The target was the type IV pilus assembly protein PilZ from Desulfovibrionales, possibly a single domain of it.

Target sequence: MKTQDRKYSRVNTRIKAYMRRTVFDDSLPLFSSTLVGDTDDHAVKNLYGSHLPRELINFLQQMDEKVNMILSLINRETIQADFPLQGEVLEISGAGLKFTSQEDFEEGENMEMVLLLSQVPLRIVGMVGRIHRCEKVQGVPVWAVQYASIRDVDREKIVQFVFQEQREHIRGRKNENEPG

Starting binder: DRRPYIILASSLRFRYRRYRRIRREFQRRLRRAPRNSRRARLYRALIRLFRALLDLLAAMYRATLRAIRAA

All structures and binding outcomes below came from prediction, and none was measured.

## Mutant 1: positions 37, 43 and 52

Ser37→Gly in the binder's loop, with Tyr43→Phe and Ala52→Arg in helix 2, was predicted to be neutral, so the starting binder remained the working design. Positions 37 and 52 had no stable target contact before or after. Tyr43 had grazed target Ile74 and Thr78, while phenylalanine, lacking the hydroxyl, grazed only Ile74. These positions apparently contributed little to the interface.

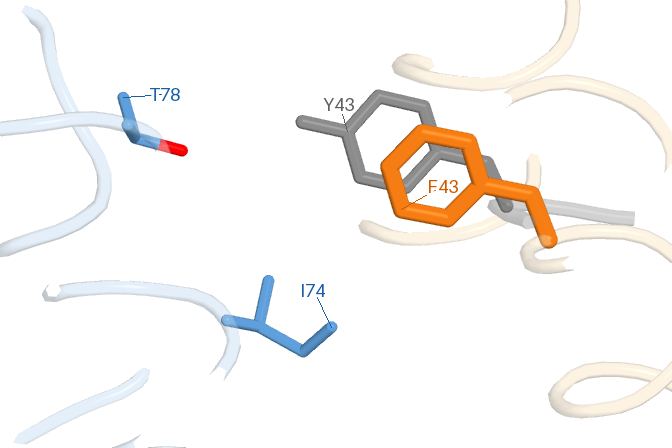
Tyr43→Phe beside target Ile74 and Thr78, with the old side chain in gray, the new one in orange and target residues in blue. These views use one predicted model apiece and draw its polar contacts as dashes; the text goes by what most predictions agree on, which may be fewer bonds.

## Mutant 2: positions 18, 29 and 32

Predicted affinity fell with Arg18→His, Arg29→Asp and Arg32→His, all in helix 1, and the mutant was dropped. Position 18 traded a hydrogen bond to target Asn68 for contact with Leu35. Asp29 lost the hydrogen bond to target Asn75, and His32 lost a faint contact with target Leu30. Shorter reach or reduced positive charge may have mattered, but no single mutation could be blamed.

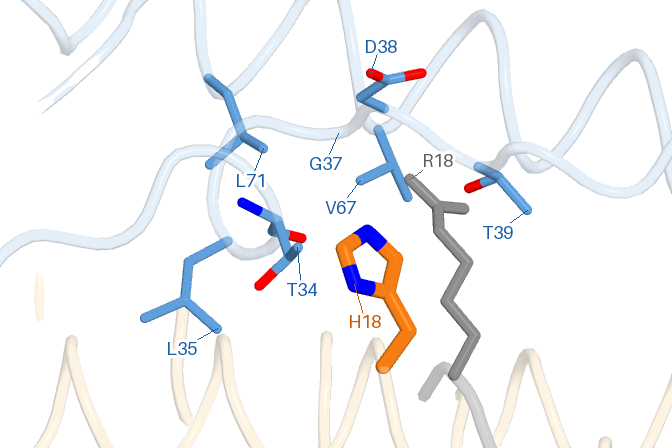
Arg18→His near target Thr34, Leu35, Thr39, Val67 and Leu71.

## Mutant 3: positions 11, 42 and 46

Ser11→Tyr in helix 1, with Leu42→Val and Leu46→Val in helix 2, scored level with the working design and was not kept. Tyr11 exchanged a hydrogen bond to target Asp41 for nonpolar contacts with Ala43, Leu47 and Leu60, while binder Ile7, Leu8 and Leu12 lost contacts with those residues. The ring seemed mainly to redistribute packing. Val42 still met target Ile74, but Val46 hardly reached it.

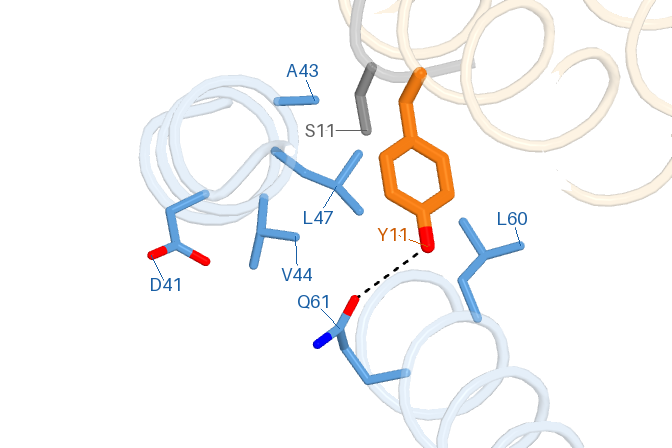
Ser11→Tyr among target Asp41, Ala43, Leu47 and Leu60.

## Mutant 4: position 14

Phe14→Arg in helix 1 left predicted affinity about the same, and phenylalanine stayed. Its ring had rested against target Thr39, Asp40 and Asp41, whereas arginine formed a salt bridge with Asp41. A positive charge suited this acidic loop, but perhaps only compensated for the lost packing.

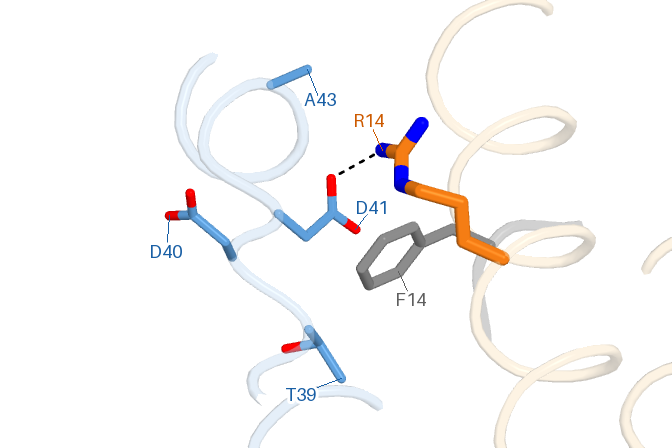
Phe14→Arg beside target Thr39, Asp40, Asp41 and Ala43.

## Mutant 5: positions 18, 49 and 57

Arg18→Lys in helix 1, with Leu49→Phe and Leu57→Met in helix 2, was neutral in silico and was set aside. Lys18 replaced the hydrogen bond to target Asn68 with a salt bridge to Asp40. The larger Phe49 made fuller contact with target Ile70, and Met57 preserved the nonpolar contact with target Met63. Binder Arg15 lost some packing, which may have offset any gain.

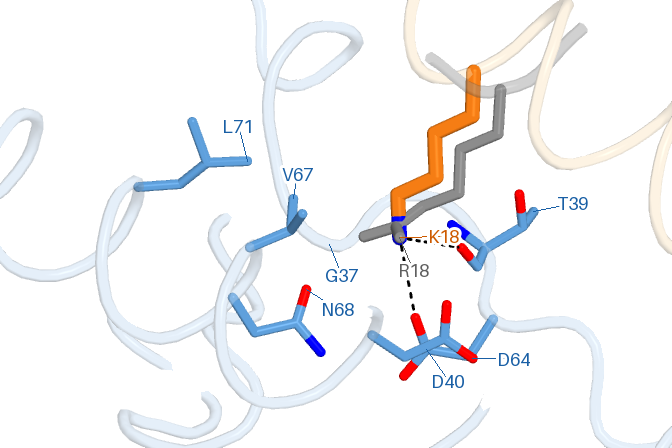
Arg18→Lys near target Asp40, Asp64 and Asn68.

## Mutant 6: position 15

Arg15→Leu in helix 1 was predicted to be neutral and was not adopted. Arginine had formed salt bridges with target Asp41 and Asp64, while leucine lay against target Val44. Binder Arg18 picked up a salt bridge to Asp64, which may explain why such a well-connected residue could be replaced.

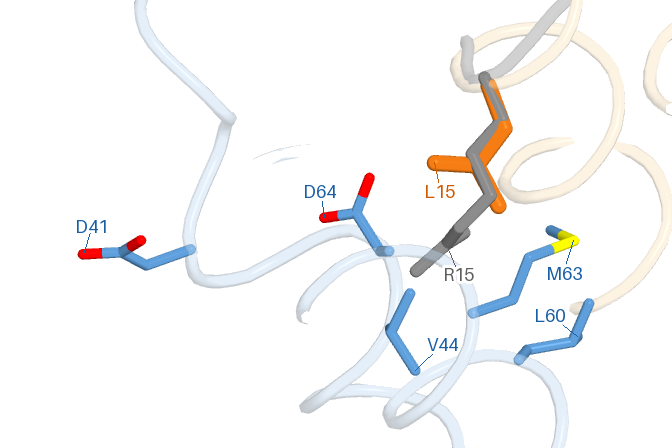
Arg15→Leu among target Asp41, Val44, Leu60 and Asp64.

## Mutant 7: position 5

Tyr5→Phe, near the start of helix 1, scored on a par with the working design, which stayed unchanged. Both rings leaned on target Leu52, suggesting that this nonpolar contact had no need of the hydroxyl.

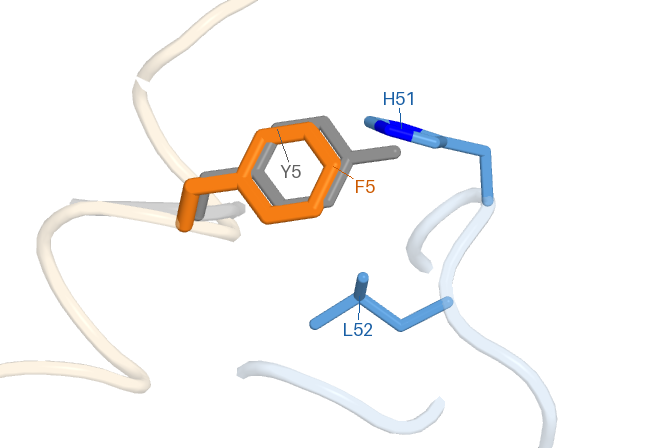
Tyr5→Phe beside target His51 and Leu52.

## Mutant 8: positions 15, 29 and 50

Arg15→Tyr and Arg29→Asp in helix 1, with Phe50→Gly in helix 2, scored far below the working design and were discarded. Tyr15 contacted target Val44, Leu60, Met63 and Asp64 but could form no salt bridges. Asp29 again lost the bond to target Asn75, and Gly50 had no side chain to cover target Val67. Glycine might also have destabilized the helix, although the three effects could not be separated.

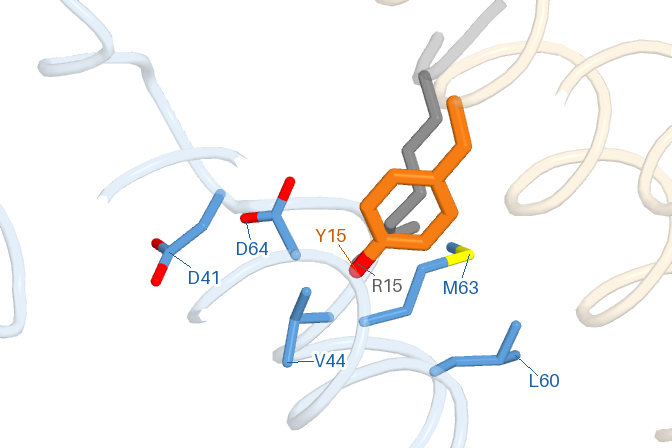
Arg15→Tyr among target Asp41, Val44, Leu60, Met63 and Asp64.

## Mutant 9: position 7

With Ile7→Trp in helix 1, predicted affinity held steady, and the mutation was not retained. Isoleucine had touched target Ala43 and Leu47, and tryptophan reached target Asn46, Leu47 and Ser50. The site appeared to accommodate extra bulk without rewarding it.

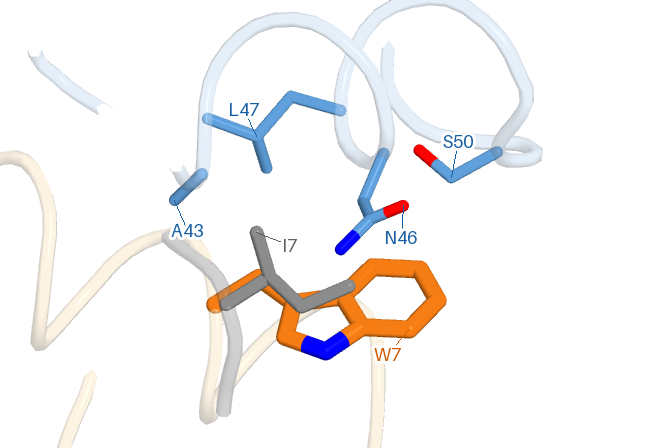
Ile7→Trp near target Ala43, Asn46, Leu47 and Ser50.

## Mutant 10: position 29

Arg29→Trp, late in helix 1, outperformed the working design in silico and replaced it. Arginine had hydrogen-bonded to target Asn75. Tryptophan instead nestled among target Leu30, Phe31, Leu35, Ile74 and Thr78 and hydrogen-bonded to the Leu30 backbone. The indole probably suited this largely hydrophobic patch because it offered both a broad nonpolar face and a hydrogen-bond donor. Neighboring binder Arg28 also gained contacts with target Leu28 and the Pro29 backbone, though it approached the like charge of target Arg151.

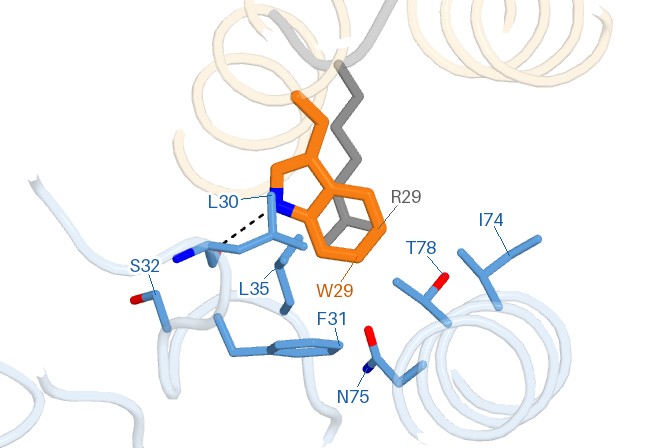
Arg29→Trp among target Leu30, Phe31, Leu35, Ile74, Asn75 and Thr78.

## Mutant 11: position 25

Glu25→Thr in helix 1 was predicted to be deleterious relative to the new working design, so glutamate stayed. Both side chains touched target Leu35, but only glutamate formed a salt bridge with target Arg151. Binder Arg28 also lost its contacts with target Leu28 and Pro29. The short, neutral threonine may have given this end of the interface less support.

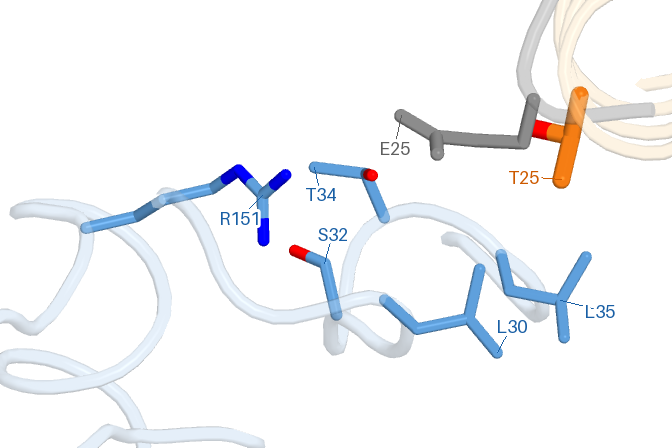
Glu25→Thr near target Thr34, Leu35 and Arg151.

## Mutant 12: positions 7, 10 and 21

Predicted affinity rose with Ile7→Val, Ser10→Ala and Arg21→Ala, and all three helix 1 mutations joined Trp29 in the working design. Val7 kept the contacts with target Ala43 and Leu47, and position 10 had no persistent partner either way. Ala21 only brushed target Thr34, where arginine had made firmer contact. The contacts did not explain the gain. Alanine's preference for helices might have helped, but no mutation was tested alone.

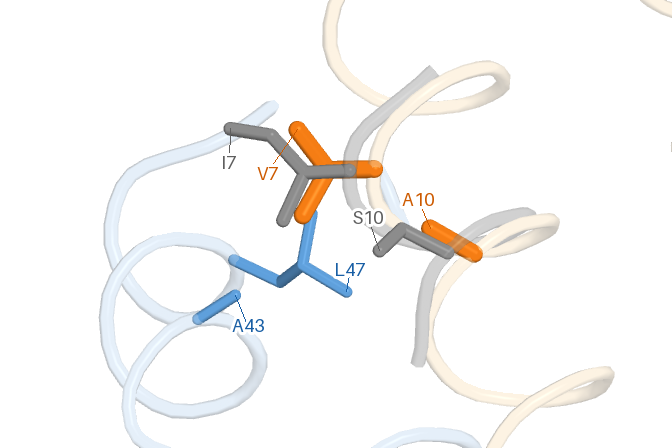
Ile7→Val and Ser10→Ala with target Ala43 and Leu47.

## Mutant 13: positions 8, 14 and 57

Leu8→Ile and Phe14→Leu in helix 1, with Leu57→Asp in helix 2, underperformed heavily in silico and were rejected. Ile8 retained target Leu47 and Leu52 and added Leu60, but Leu14 lost touch with target Thr39 and Asp41. Asp57 scarcely reached target Met63, and binder Leu56 parted from target Phe59. Placing a carboxylate against a hydrophobic surface was a plausible cause, though it was not isolated.

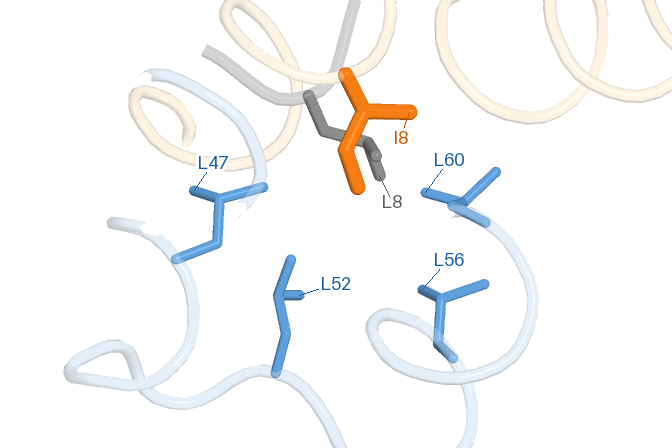
Leu8→Ile among target Leu47, Leu52, Leu56 and Leu60.

## Mutant 14: position 39

Predicted affinity fell sharply with Arg39→Phe in helix 2, and arginine was retained. The ring lay against target Thr78 and Ala81, but the salt bridge to target Asp82 was gone. Nonpolar contact was apparently a poor substitute for that charge pair.

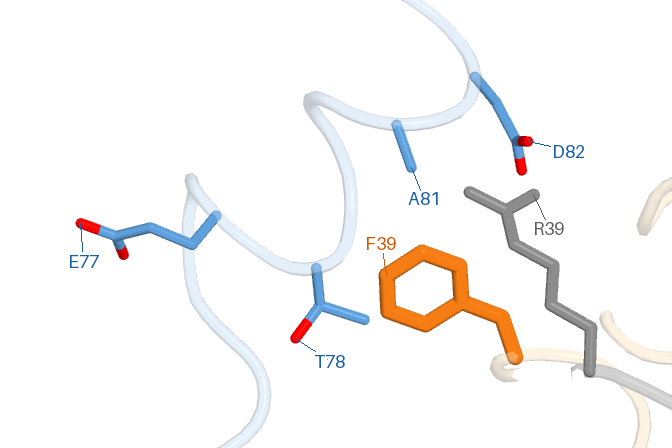
Arg39→Phe beside target Glu77, Thr78, Ala81 and Asp82.

## Mutant 15: position 19

Tyr19→Lys in helix 1 was predicted to be strongly deleterious and was dropped. Tyrosine had covered target Met63 and Val67 while hydrogen-bonding to Asp64. Lysine kept Met63 and formed a salt bridge with Asp64, but lost Val67. This mixed surface seemed to prefer a broad ring with a polar tip over a flexible, charged chain.

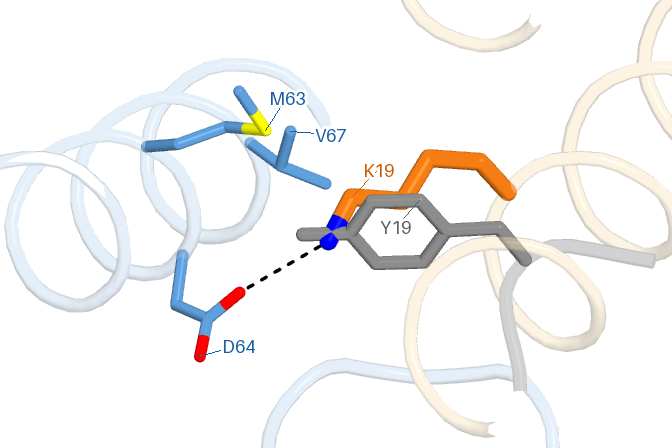
Tyr19→Lys against target Met63, Asp64 and Val67.

## Mutant 16: positions 1, 14 and 39

Asp1→Thr at the N-terminus, Phe14→Tyr in helix 1 and Arg39→Asp in helix 2 together scored far below the working design and were not kept. The mutant could not be placed reliably on the target, so its contacts were unknown. Previously, Asp1 had grazed target His51, Phe14 had met target Thr39 and Asp41, and Arg39 had paired with target Asp82. Repulsion after the charge reversal at position 39 was one possible explanation.

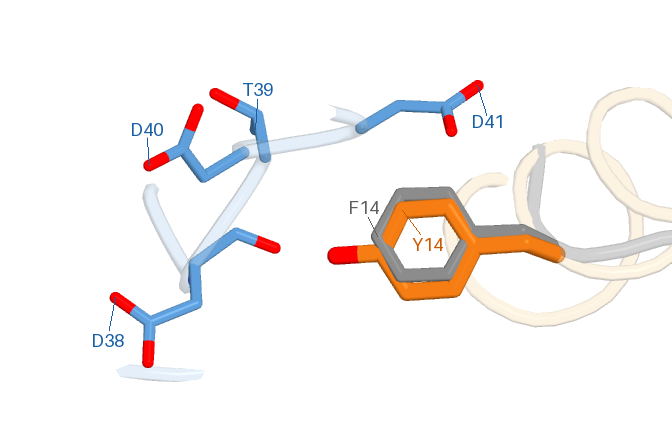
Phe14→Tyr, with the mutant laid onto the working design's pose, near target Asp38, Thr39, Asp40 and Asp41.

## Mutant 17: position 39

Arg39→Met in helix 2 underperformed by a wide margin in silico and was discarded. Methionine touched target Glu77 but could not replace the salt bridge to Asp82. The binder shifted, and its distant Pro4 and Val7 lost contacts too. Since a long, flexible, neutral chain did not suffice, arginine's charge was probably what mattered.

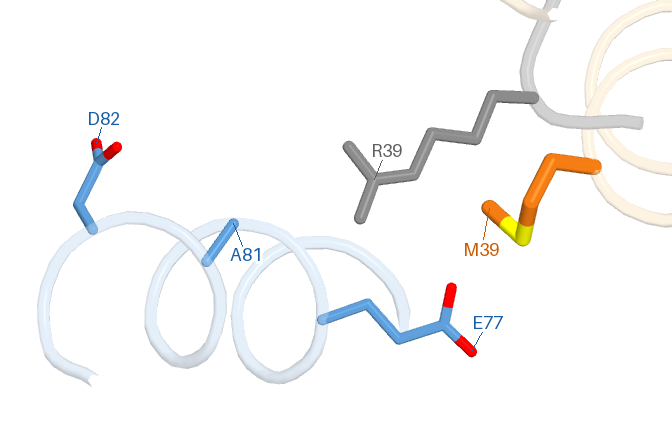
Arg39→Met beside target Glu77, Ala81 and Asp82.

## Mutant 18: position 29

With Trp29→Arg, a return to the starting residue in helix 1, predicted affinity fell steeply, and tryptophan stayed. Arginine touched target Phe31 and hydrogen-bonded to Asn75 and Thr78, but gave up the packing against target Leu30 and Leu35 and the bond to the Leu30 backbone. This supported the inference that the patch favored a large ring over extra polar side-chain contacts.

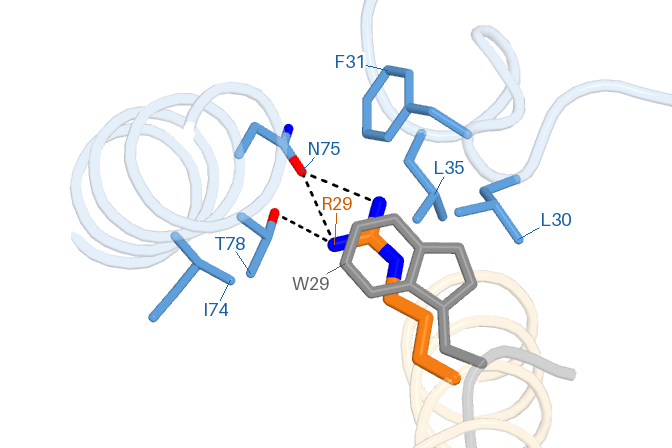
Trp29→Arg among target Leu30, Phe31, Leu35, Asn75 and Thr78.

## The final design

The best design was mutant 12, which carried Ile7→Val, Ser10→Ala, Arg21→Ala and Arg29→Trp. It scored far above the starting binder, and its interface was predicted with confidence.

Final binder: DRRPYIVLAASLRFRYRRYRAIRREFQRWLRRAPRNSRRARLYRALIRLFRALLDLLAAMYRATLRAIRAA

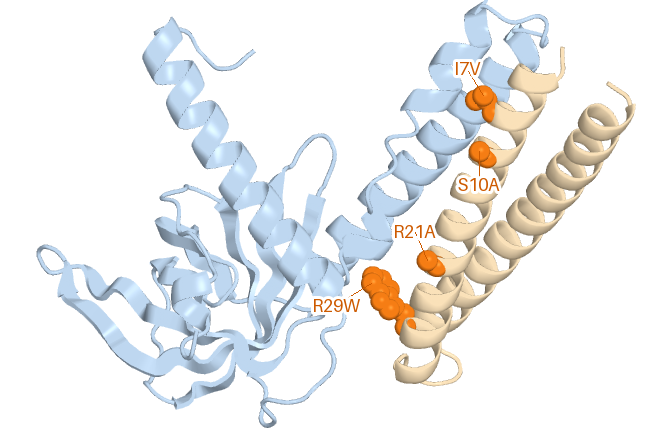
The final complex, with the target in pale blue, the binder in pale orange and side chains that differ from the start as orange spheres.

## What this target wants from a binder

The predictions most clearly favored three binder residues, each costly to replace on its own. Trp29 supplied a large ring and a hydrogen-bond donor for the patch around target Leu30, Phe31 and Leu35. Tyr19 laid a ring over target Met63 and Val67, with a hydroxyl for Asp64. Arg39 provided a positive charge for target Asp82. By a smaller margin, glutamate was favored over threonine at position 25.

Hydrophobic side chains carried much of the remaining modelled interface. In helix 1, Pro4, Tyr5, Val7, Leu8 and Leu12 covered the region around target Leu47, Leu52 and Leu60. In helix 2, Leu42, Leu46, Phe50, Leu53, Leu56 and Leu57 followed the stripe formed by target Ile74, Val67, Met63 and Phe59. Binder positions 5, 7, 14 and 15 each tolerated a single substitution, while Val7, Ala10 and Ala21 were favored as a set.

The predictions argued against removing the positive charge at position 39 or trading the rings at 19 and 29 for charged chains. Less certainly, since these came with other mutations, they disfavored aspartate at 29 or 57 and glycine at 50. A new salt bridge was not enough to raise predicted affinity where it displaced an aromatic contact.